# Mutating a minibinder against an acyl-CoA thioesterase

The target is an acyl-CoA thioesterase from a Gemmatimonadota bacterium.

Target sequence: MSKHPTTRRFHVKIPVRFRDLDPMGHVNNSVYFTYLEVARTAYWQELHHDYSYDVLDFVVARAECDYVSAAVLREIVRVEVWMSRIGTTSFVLDYEMFDEASDRLVARGRTVQVMIDTKTGRPRPIEPALRERLRSFAEHWGARPEE

Starting minibinder sequence: MSEEEEEVVEILKEVMKQFGAEASRAKVEPDEDDGDDRIRIKVYDDDGFLYVEAVAEKDPGNHWRVVVELYLLVPLLLRRR

A model of the two together, with the target as the first chain:
């Protein structure tokens, strides 16, 4: 079987937990932001091949979630994430969440991250080496971020 | 404030906590453009600067959207000791 570039987006799979549910049996709307965080963390750690939390050298400046069809117990939420924009100090991640079994669209997300200098806490420019790494990783997973 | 609006406010406060914002200072403000289908919460720091804003929207199809902006990430970091 020949080697092919992946055409599937980077993703994580998150089983719905009983404690994620509201009294109506749906994943609480605030929990989807935790799902975004799980996906964003995994994306960044994989990009750097560094699975510590020390690798997270950005802060979130904006987060959005559109709720389409609530996830329920025993579903596995597949959170697909890709980089859609690389700015001067920031980058944008877009997300789509699906029920793994049915491909039902559950939710959409978007987050804006700002790179920080961990010593001063100030925003910093995305340096050329990091920019190339972001671009290459995004392209490996089928995205072409705007710059 | 209705029961539904109170539930939405609690969702927004919980989301804001996930980003490190202290929701105890949240103020619910009306949104003149969308009436009852939009809830806006603003959180101010001890100096009176707006640092977090969250909006929940419910469209006619009952789909919710939540947006959180952390305006004071830069000023908050600059003021930390």
């Amino acid at each position: 079987m020949s080697k092919h570039p992946t055409t599937r987006r980077f993703h994580v799979k998150i089983p719905v937990r009983f404690r994620d549910l509201d009294p109506m049996g749906h994943v609480n709307n605030s929990v989807y932001f935790t799902y975004l965080e799980v996906a964003r963390t995994a994306y960044w750690q994989e990009l750097h091949h560094d699975y510590s939390y020390d690798v997270l050298d950005f802060v979130v400046a904006r987060a959005e979630c559109d709720y389409v069809s609530a996830a329920v117990l025993r579903e596995i939420v597949r959170v697909e994430v890709w980089m859609s924009r690389i700015g001067t100090t920031s980058f944008v991640l877009d997300y789509e969440m699906f029920d793994e079994a049915s491909d039902r669209l559950v939710a959409r997300g978007r987050t804006v991250q700002v790179m920080i200098d961990t010593k001063t806490g100030r925003p910093r420019p995305i340096e050329p080496a990091l920019r190339e790494r972001l671009r290459s990783f995004a392209e490996h997973w089928g995205a072409r971020p705007e710059e | 404030m209705s029961e539904e609006e109170e539930e939405v406010v609690e969702i927004l406060k919980e989301v804001m906590k996930q980003f490190g914002a202290e929701a105890s200072r949240a103020k619910v403000e009306p949104d003149e453009d969308d009436g009852d289908d939009r809830i806006r919460i603003k959180v101010y720091d001890d100096d009176g600067f707006l640092y977090v804003e969250a909006v929940a929207e419910k469209d006619p199809g009952n789909h919710w959207r939540v947006v959180v902006e952390l305006y004071l990430l830069v000023p908050l970091l600059l003021r930390r000791r």

Every structure and binding outcome here is a computer prediction, and none has been tested at the bench.

1. The first candidate is R65Y. In the binder's third strand, R65 forms salt bridges with target E64 and D66, while sitting near the like-charged target R62. The variant's predicted affinity is lower than that of the starting design, which stays the baseline. No reliable bound structure emerges. Tyrosine has no positive charge to offer the acidic pair, which probably explains the loss.

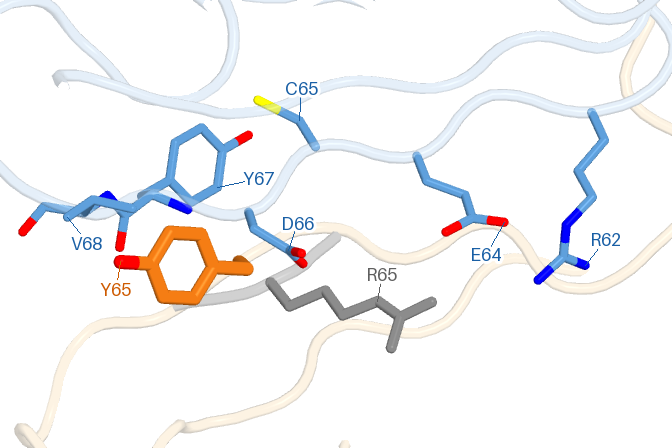
R65Y laid onto the baseline's pose near target R62, E64 and D66, with the old side chain gray, the new one orange and target residues blue. These views use one predicted model apiece and draw its polar contacts as dashes; the description keeps to bonds found in a majority of the models.

2. Next comes V67K, replacing a strand valine that rests against target R62 and E64. This variant is predicted to bind about as well as the baseline, and is not kept. The binder shifts, and K67 touches E64 without forming a salt bridge. Binder L73 reaches target V114 and R65 moves away from target R62, to no net benefit.

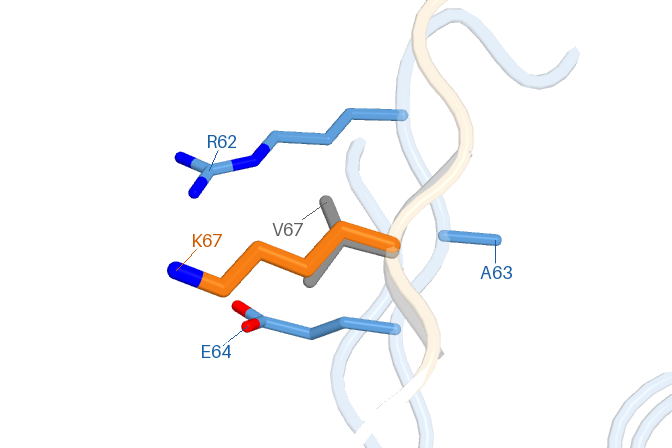
V67K beside target R62, A63 and E64.

3. This candidate combines R65Y, V66Q, L70S and L73Y. Besides R65's salt bridges, it alters V66 (against target F33 and Y67), L70 (against V60 and A61) and loop residue L73 (against V59 and A61). The predicted grip on the target loosens, and the baseline stands. The binder finds no convincing placement. R65Y alone already does this, so we learn little about the other mutations.

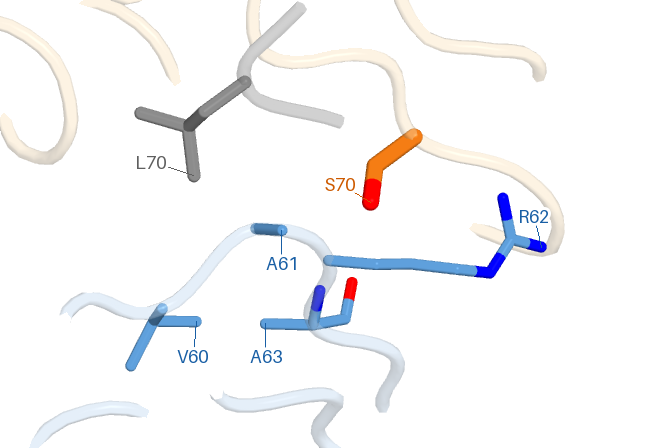
L70S laid onto the baseline's pose, near target V60, A61 and R62.

4. Here the mutations are V15R, F19L, V68W and L78Y. In the first helix, V15 touches target S30 and F33, and F19 touches F33, V60 and A63. Binder V68 makes a backbone hydrogen bond with target A63, while L78 has no steady contact. Under these mutations, predicted affinity moves downward, so they are dropped. No trustworthy complex results. A new charge and a bulky tryptophan may suit this largely nonpolar patch poorly, though neither is tested alone.

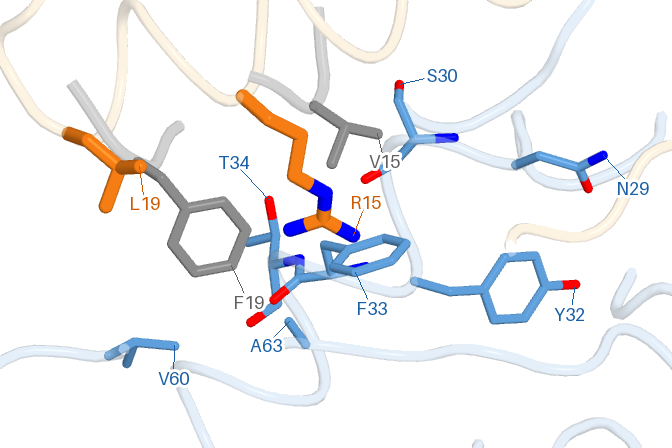
F19L and V15R laid onto the baseline's pose, near target S30, F33, V60 and A63.

5. L70V shortens a side chain that lies against target V60 and A61, at a position whose backbone hydrogen-bonds with A61. The expected effect is that binding gets neither stronger nor weaker, and the baseline is unchanged. V70 gives up the side-chain packing but keeps the hydrogen bond, suggesting that strand pairing matters more here than leucine's reach.

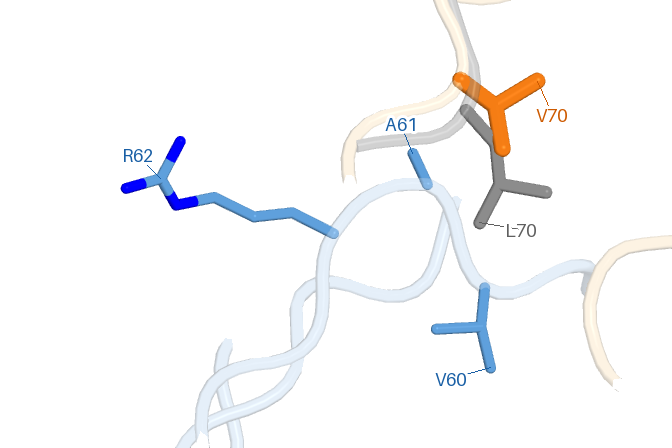
L70V beside target V60, A61 and R62.

6. This candidate carries E7R, E14Q, H63I and W64L. In the helix, E7 has no steady partner and E14 touches target S30. In the strand, H63 hydrogen-bonds to the backbone of target Y67, and W64 both pairs with that backbone and leans on the residue. The modelled interface binds far better, making this the new baseline. I63 now lies against target D66, and L64 preserves tryptophan's contacts. R7 stays free and Q14 only grazes S30. Removing two glutamates may help near an acidic target surface, and isoleucine suits a strand, but no single mutation can take the credit.

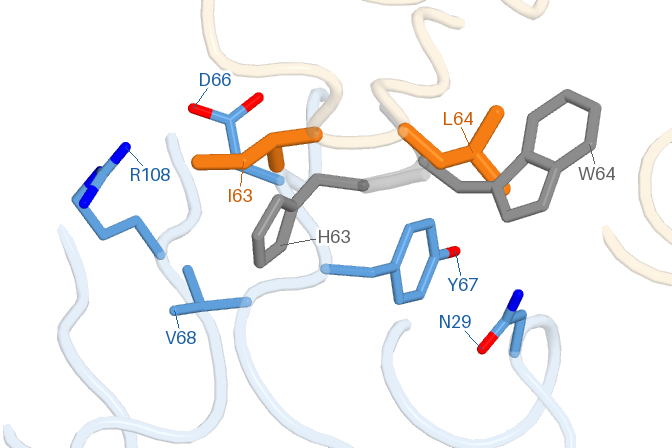
W64L and H63I near target N29, D66 and Y67.

7. Now come Q18E, I63L, L73P and R79M. Helix residue Q18 hydrogen-bonds to target T34 and the S30 backbone, and I63 touches target D66. In the tail, L73 brushes target R122 and P123, and R79 brushes V60. Predicted affinity seems the same as the baseline's, so nothing is kept. E18 retains the T34 bond but loses the one to S30, and L63 meets target V68. P73 and M79 have no steady partners, while binder R80 gains backbone pairing with target V60. These small changes may cancel out.

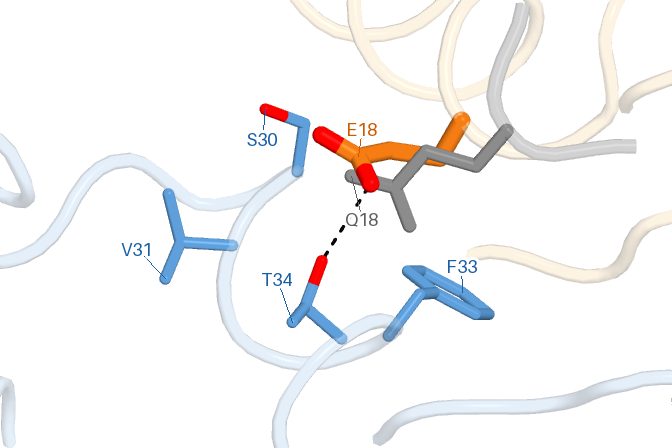
Q18E beside target S30, F33 and T34.

8. The next set is N62G, L70V and L73F. Binder N62 has no steady target contact, L70 lies along target V60 and A61, and L73 skims R122 and P123. This variant is predicted to bind more avidly, and it becomes the baseline. V70 touches A61 and keeps its backbone bond, F73 grazes P123, and G62 stays free. The pose shifts: binder I11 gains target S30 and F33, and Q14 bonds to T34, while F19 leaves F33. Since L70V alone was neutral earlier, the gain may come from the other mutations or from the combination.

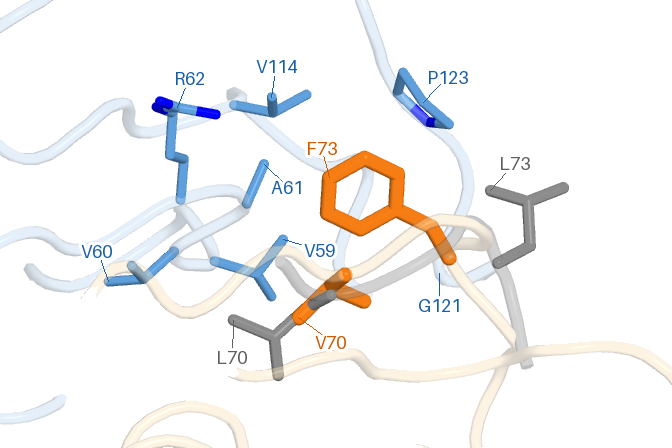
L70V and L73F near target V59, A61, V114 and P123.

9. This candidate makes E10T, Q18E, I63M and V70I. In the current pose, E10 touches target S30, while Q18 lies against E37 and hydrogen-bonds to R40 and the F33 backbone. I63 rests on target Y67, and V70 pairs with A61. The predicted grip loosens sharply, and the baseline stays. There is no dependable bound structure. Q18E was tolerated in candidate 7, but in this pose it would put a negative charge beside target E37, one possible cause among several.

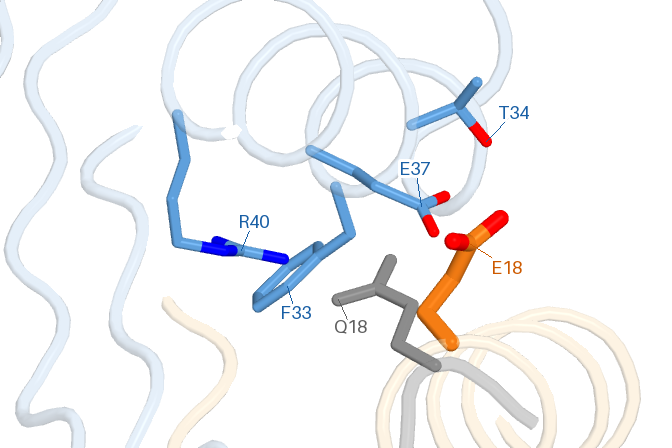
Q18E laid onto the baseline's pose, near target F33, E37 and R40.

10. Next are R7L, Q18N and F73I. R7 lightly touches target N29, Q18 reaches F33, E37 and R40, and F73 grazes P123. With these mutations, computed affinity moves downward, and they are set aside. L7 has no steady contact, N18 bonds to the backbone of target S30, and I73 meets V59. The helix resettles, with V15 and F19 gaining contacts as I11 and Q14 lose some. Asparagine may be too short to replace glutamine, though the other mutations cloud that reading.

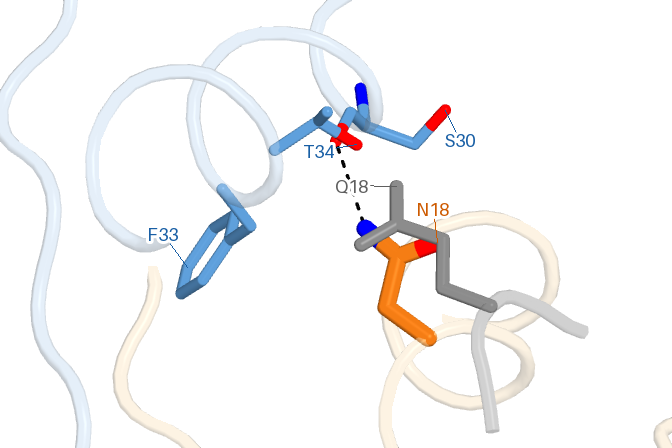
Q18N near target S30, F33 and T34, with the old binder laid onto the new pose.

11. Here we have E10I, Q18E and V68A. E10 touches target S30, Q18 sits by E37 and R40, and binder V68 pairs with the backbone of target A63. The predicted effect is much weaker binding, so the baseline holds. The complex cannot be placed with confidence. Glutamate near E37 is again a suspect, and alanine, which favors strands less than valine does, could weaken the pairing.

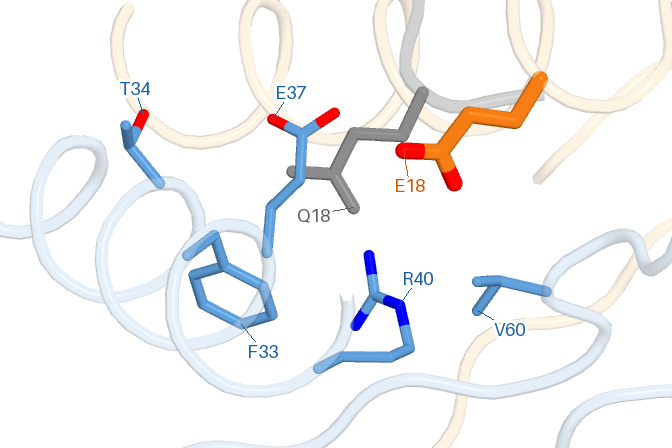
Q18E laid onto the baseline's pose, with target F33, T34, E37, R40 and V60.

12. R65E reverses the charge of the arginine that bridges target E64 and D66 and lies close to target R62. The interface is predicted to bind far worse, and the mutation is rejected. No credible pose remains. Any attraction to R62 is probably outweighed by repulsion from the acidic pair. Together with R65Y, this points to a need for positive charge here.

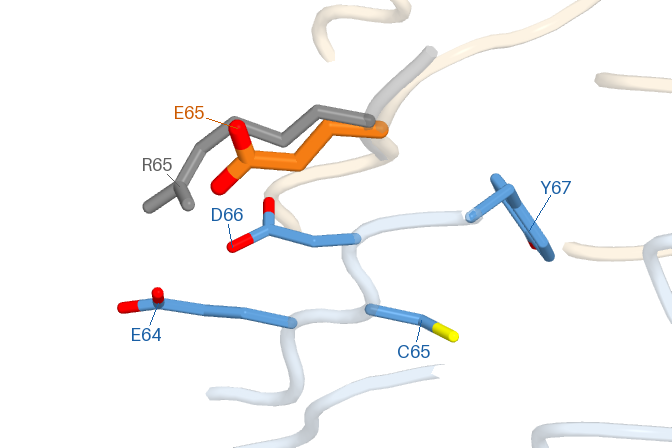
R65E laid onto the baseline's pose, beside target E64 and D66.

13. This candidate combines R7Q, I11N and V67D. R7 skims target N29, I11 nestles against N29, S30 and F33, and V67 touches R62 and E64. Predicted affinity appears far lower than that of the baseline, which remains in place. The binder has no well-defined position. Asparagine removes a nonpolar contact with F33, and aspartate is a poor strand former that would sit beside target E64. Either could contribute.

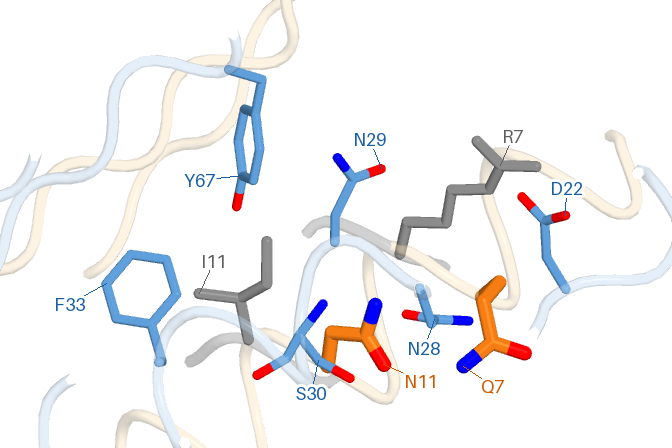
I11N and R7Q laid onto the baseline's pose, near target N29, S30 and F33.

14. Q18K changes only the glutamine that touches target E37 and hydrogen-bonds to R40 and the F33 backbone. The variant is expected to bind far more avidly, and takes over as the baseline. K18 lies along target S30 and F33 and hydrogen-bonds to T34. The helix shifts, so that I11 lets go, V15 regains S30, and F19 regains F33 and A63. Candidate 10 made a similar shift without benefit, so lysine itself probably matters, offering a long hydrocarbon stem and a hydrogen-bonding tip. Its charge may also suit nearby E37, although no salt bridge appears.

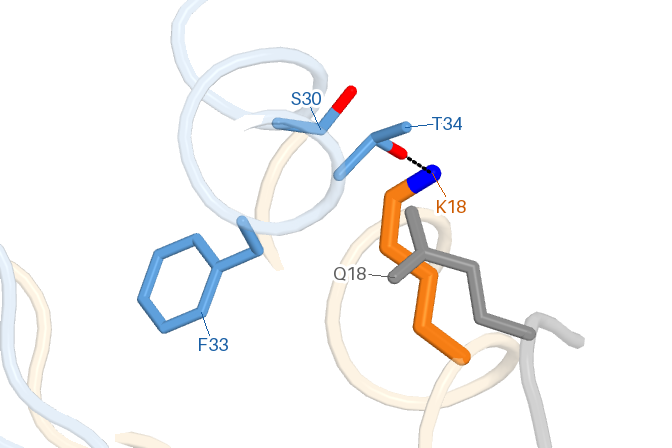
Q18K near target S30, F33 and T34, with the old binder laid onto the new pose.

15. E6R and M16L in the helix, with V28T in a loop, all change residues that lack steady target contacts. The modelled grip loosens, and the mutations are discarded. The new side chains also stay clear of the target. Elsewhere, binder I11, I63 and L64 pick up contacts, but R65 loses its salt bridge with target E64. That loss may matter, though the contacts do not show how these mutations cause it.

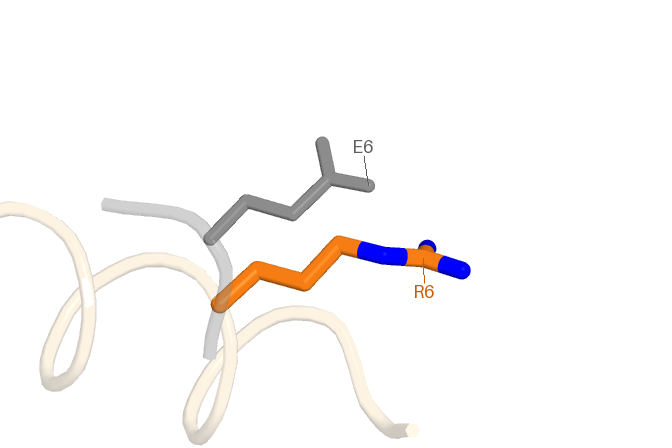
E6R, with no target residue close enough to draw.

16. The mutations A21V, D36R and K42R sit in the binder's loops and first strand, where none of the original residues steadily touches the target. Under this set, predicted affinity moves steeply downward, leaving the baseline as it is. The replacements make no steady contacts either, yet the pose shifts. Binder I11 gains target N29, while I63 loses Y67 and R65 loses its bridge to E64. An indirect effect through the binder's own fold is plausible.

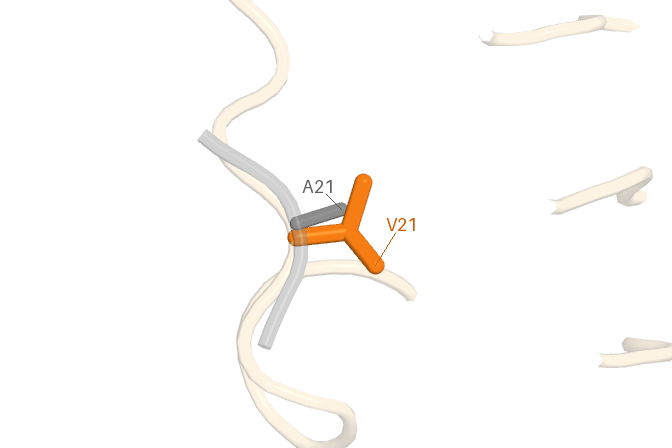
A21V, with no target residue within drawing range.

17. This candidate brings V15P, I63F, L64G and R81Y. V15 rests against target S30 and F33, I63 against N29 and Y67, and L64 pairs with Y67's backbone. R81 brushes target E37, L56 and F58. Binding is expected to get much weaker, and the set is dropped. No reliable complex forms in the model. Proline tends to break helices and glycine to loosen strands, so both main binding elements may suffer.

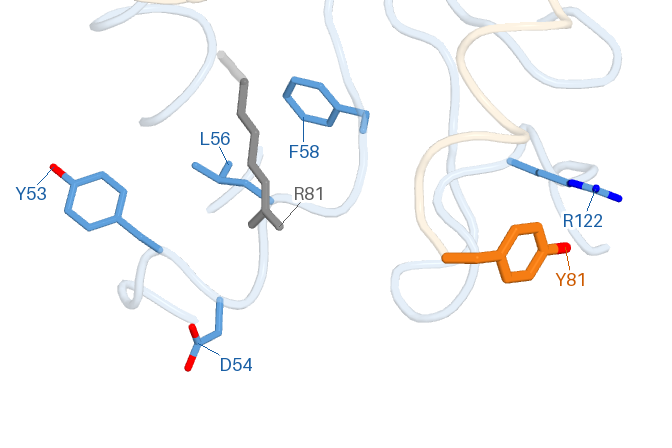
R81Y laid onto the baseline's pose, near target L56, F58 and R122.

18. Here the mutations are V15R, R65K, E69D and R81K. V15 touches target S30 and F33, R65 bridges E64 and D66, E69 forms a salt bridge with R62, and R81 makes only glancing contacts. The computed interface binds far worse, so the baseline is retained. The binding pose is unresolved. Three mutations preserve charge, but may lose the reach or geometry that salt bridges need. V15R, also present in candidate 4, could instead be responsible by crowding F33.

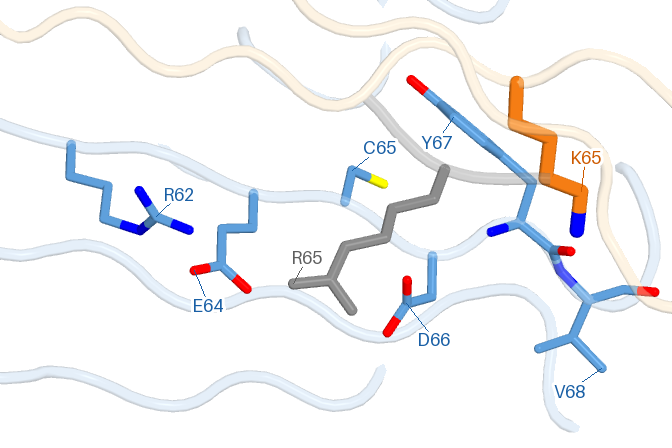
R65K laid onto the baseline's pose, near target R62, E64 and D66.

The best design is candidate 14, which carries E7R, E14Q, Q18K, N62G, H63I, W64L, L70V and L73F. Its interface is modelled with confidence, and it is predicted to bind far better than the starting design.

Final sequence: MSEEEERVVEILKQVMKKFGAEASRAKVEPDEDDGDDRIRIKVYDDDGFLYVEAVAEKDPGGILRVVVEVYLFVPLLLRRR

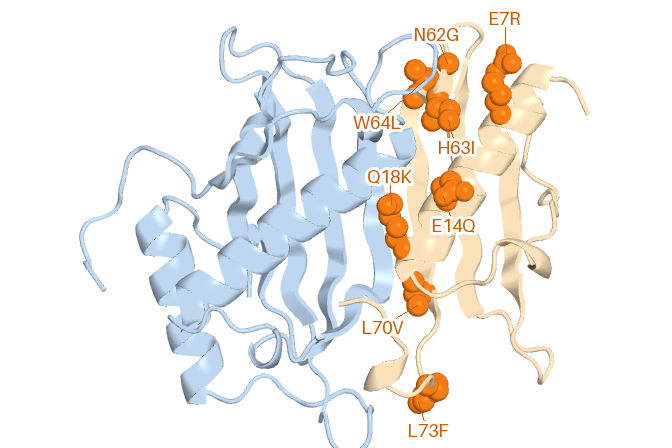
The final complex, with the target pale blue, the binder pale orange and the side chains that differ from the start as orange spheres.

The predictions favor a binder that pairs a strand with the target's A61 to Y67 stretch. Binder L64, V66, V68 and V70 supply the backbone hydrogen bonds, and moderately sized nonpolar side chains suit these positions and neighboring I63. Charges along that strand should complement the target's, with arginine at 65 facing E64 and D66, and glutamate at 69 facing R62. Position 65 has the firmer evidence, because it was mutated alone.

The binder's helix covers target S30, F33 and T34. Here the models favor nonpolar V15 and F19, which join binder V66 and V68 around F33, and lysine at 18, the clearest single improvement. The tail adds L72 against target V114, L76 against V59, I116 and T118, and an R80 salt bridge to E37, though these positions were never mutated.

The predictions argue against tyrosine or glutamate at binder position 65. Less certainly, since they came in groups, they disfavor arginine or proline at 15, aspartate at 67, glycine at 64, and glutamate at 18 when it faces target E37. Residues away from the interface also deserve care, as changing them can disturb R65's bridge to E64 and lower predicted affinity.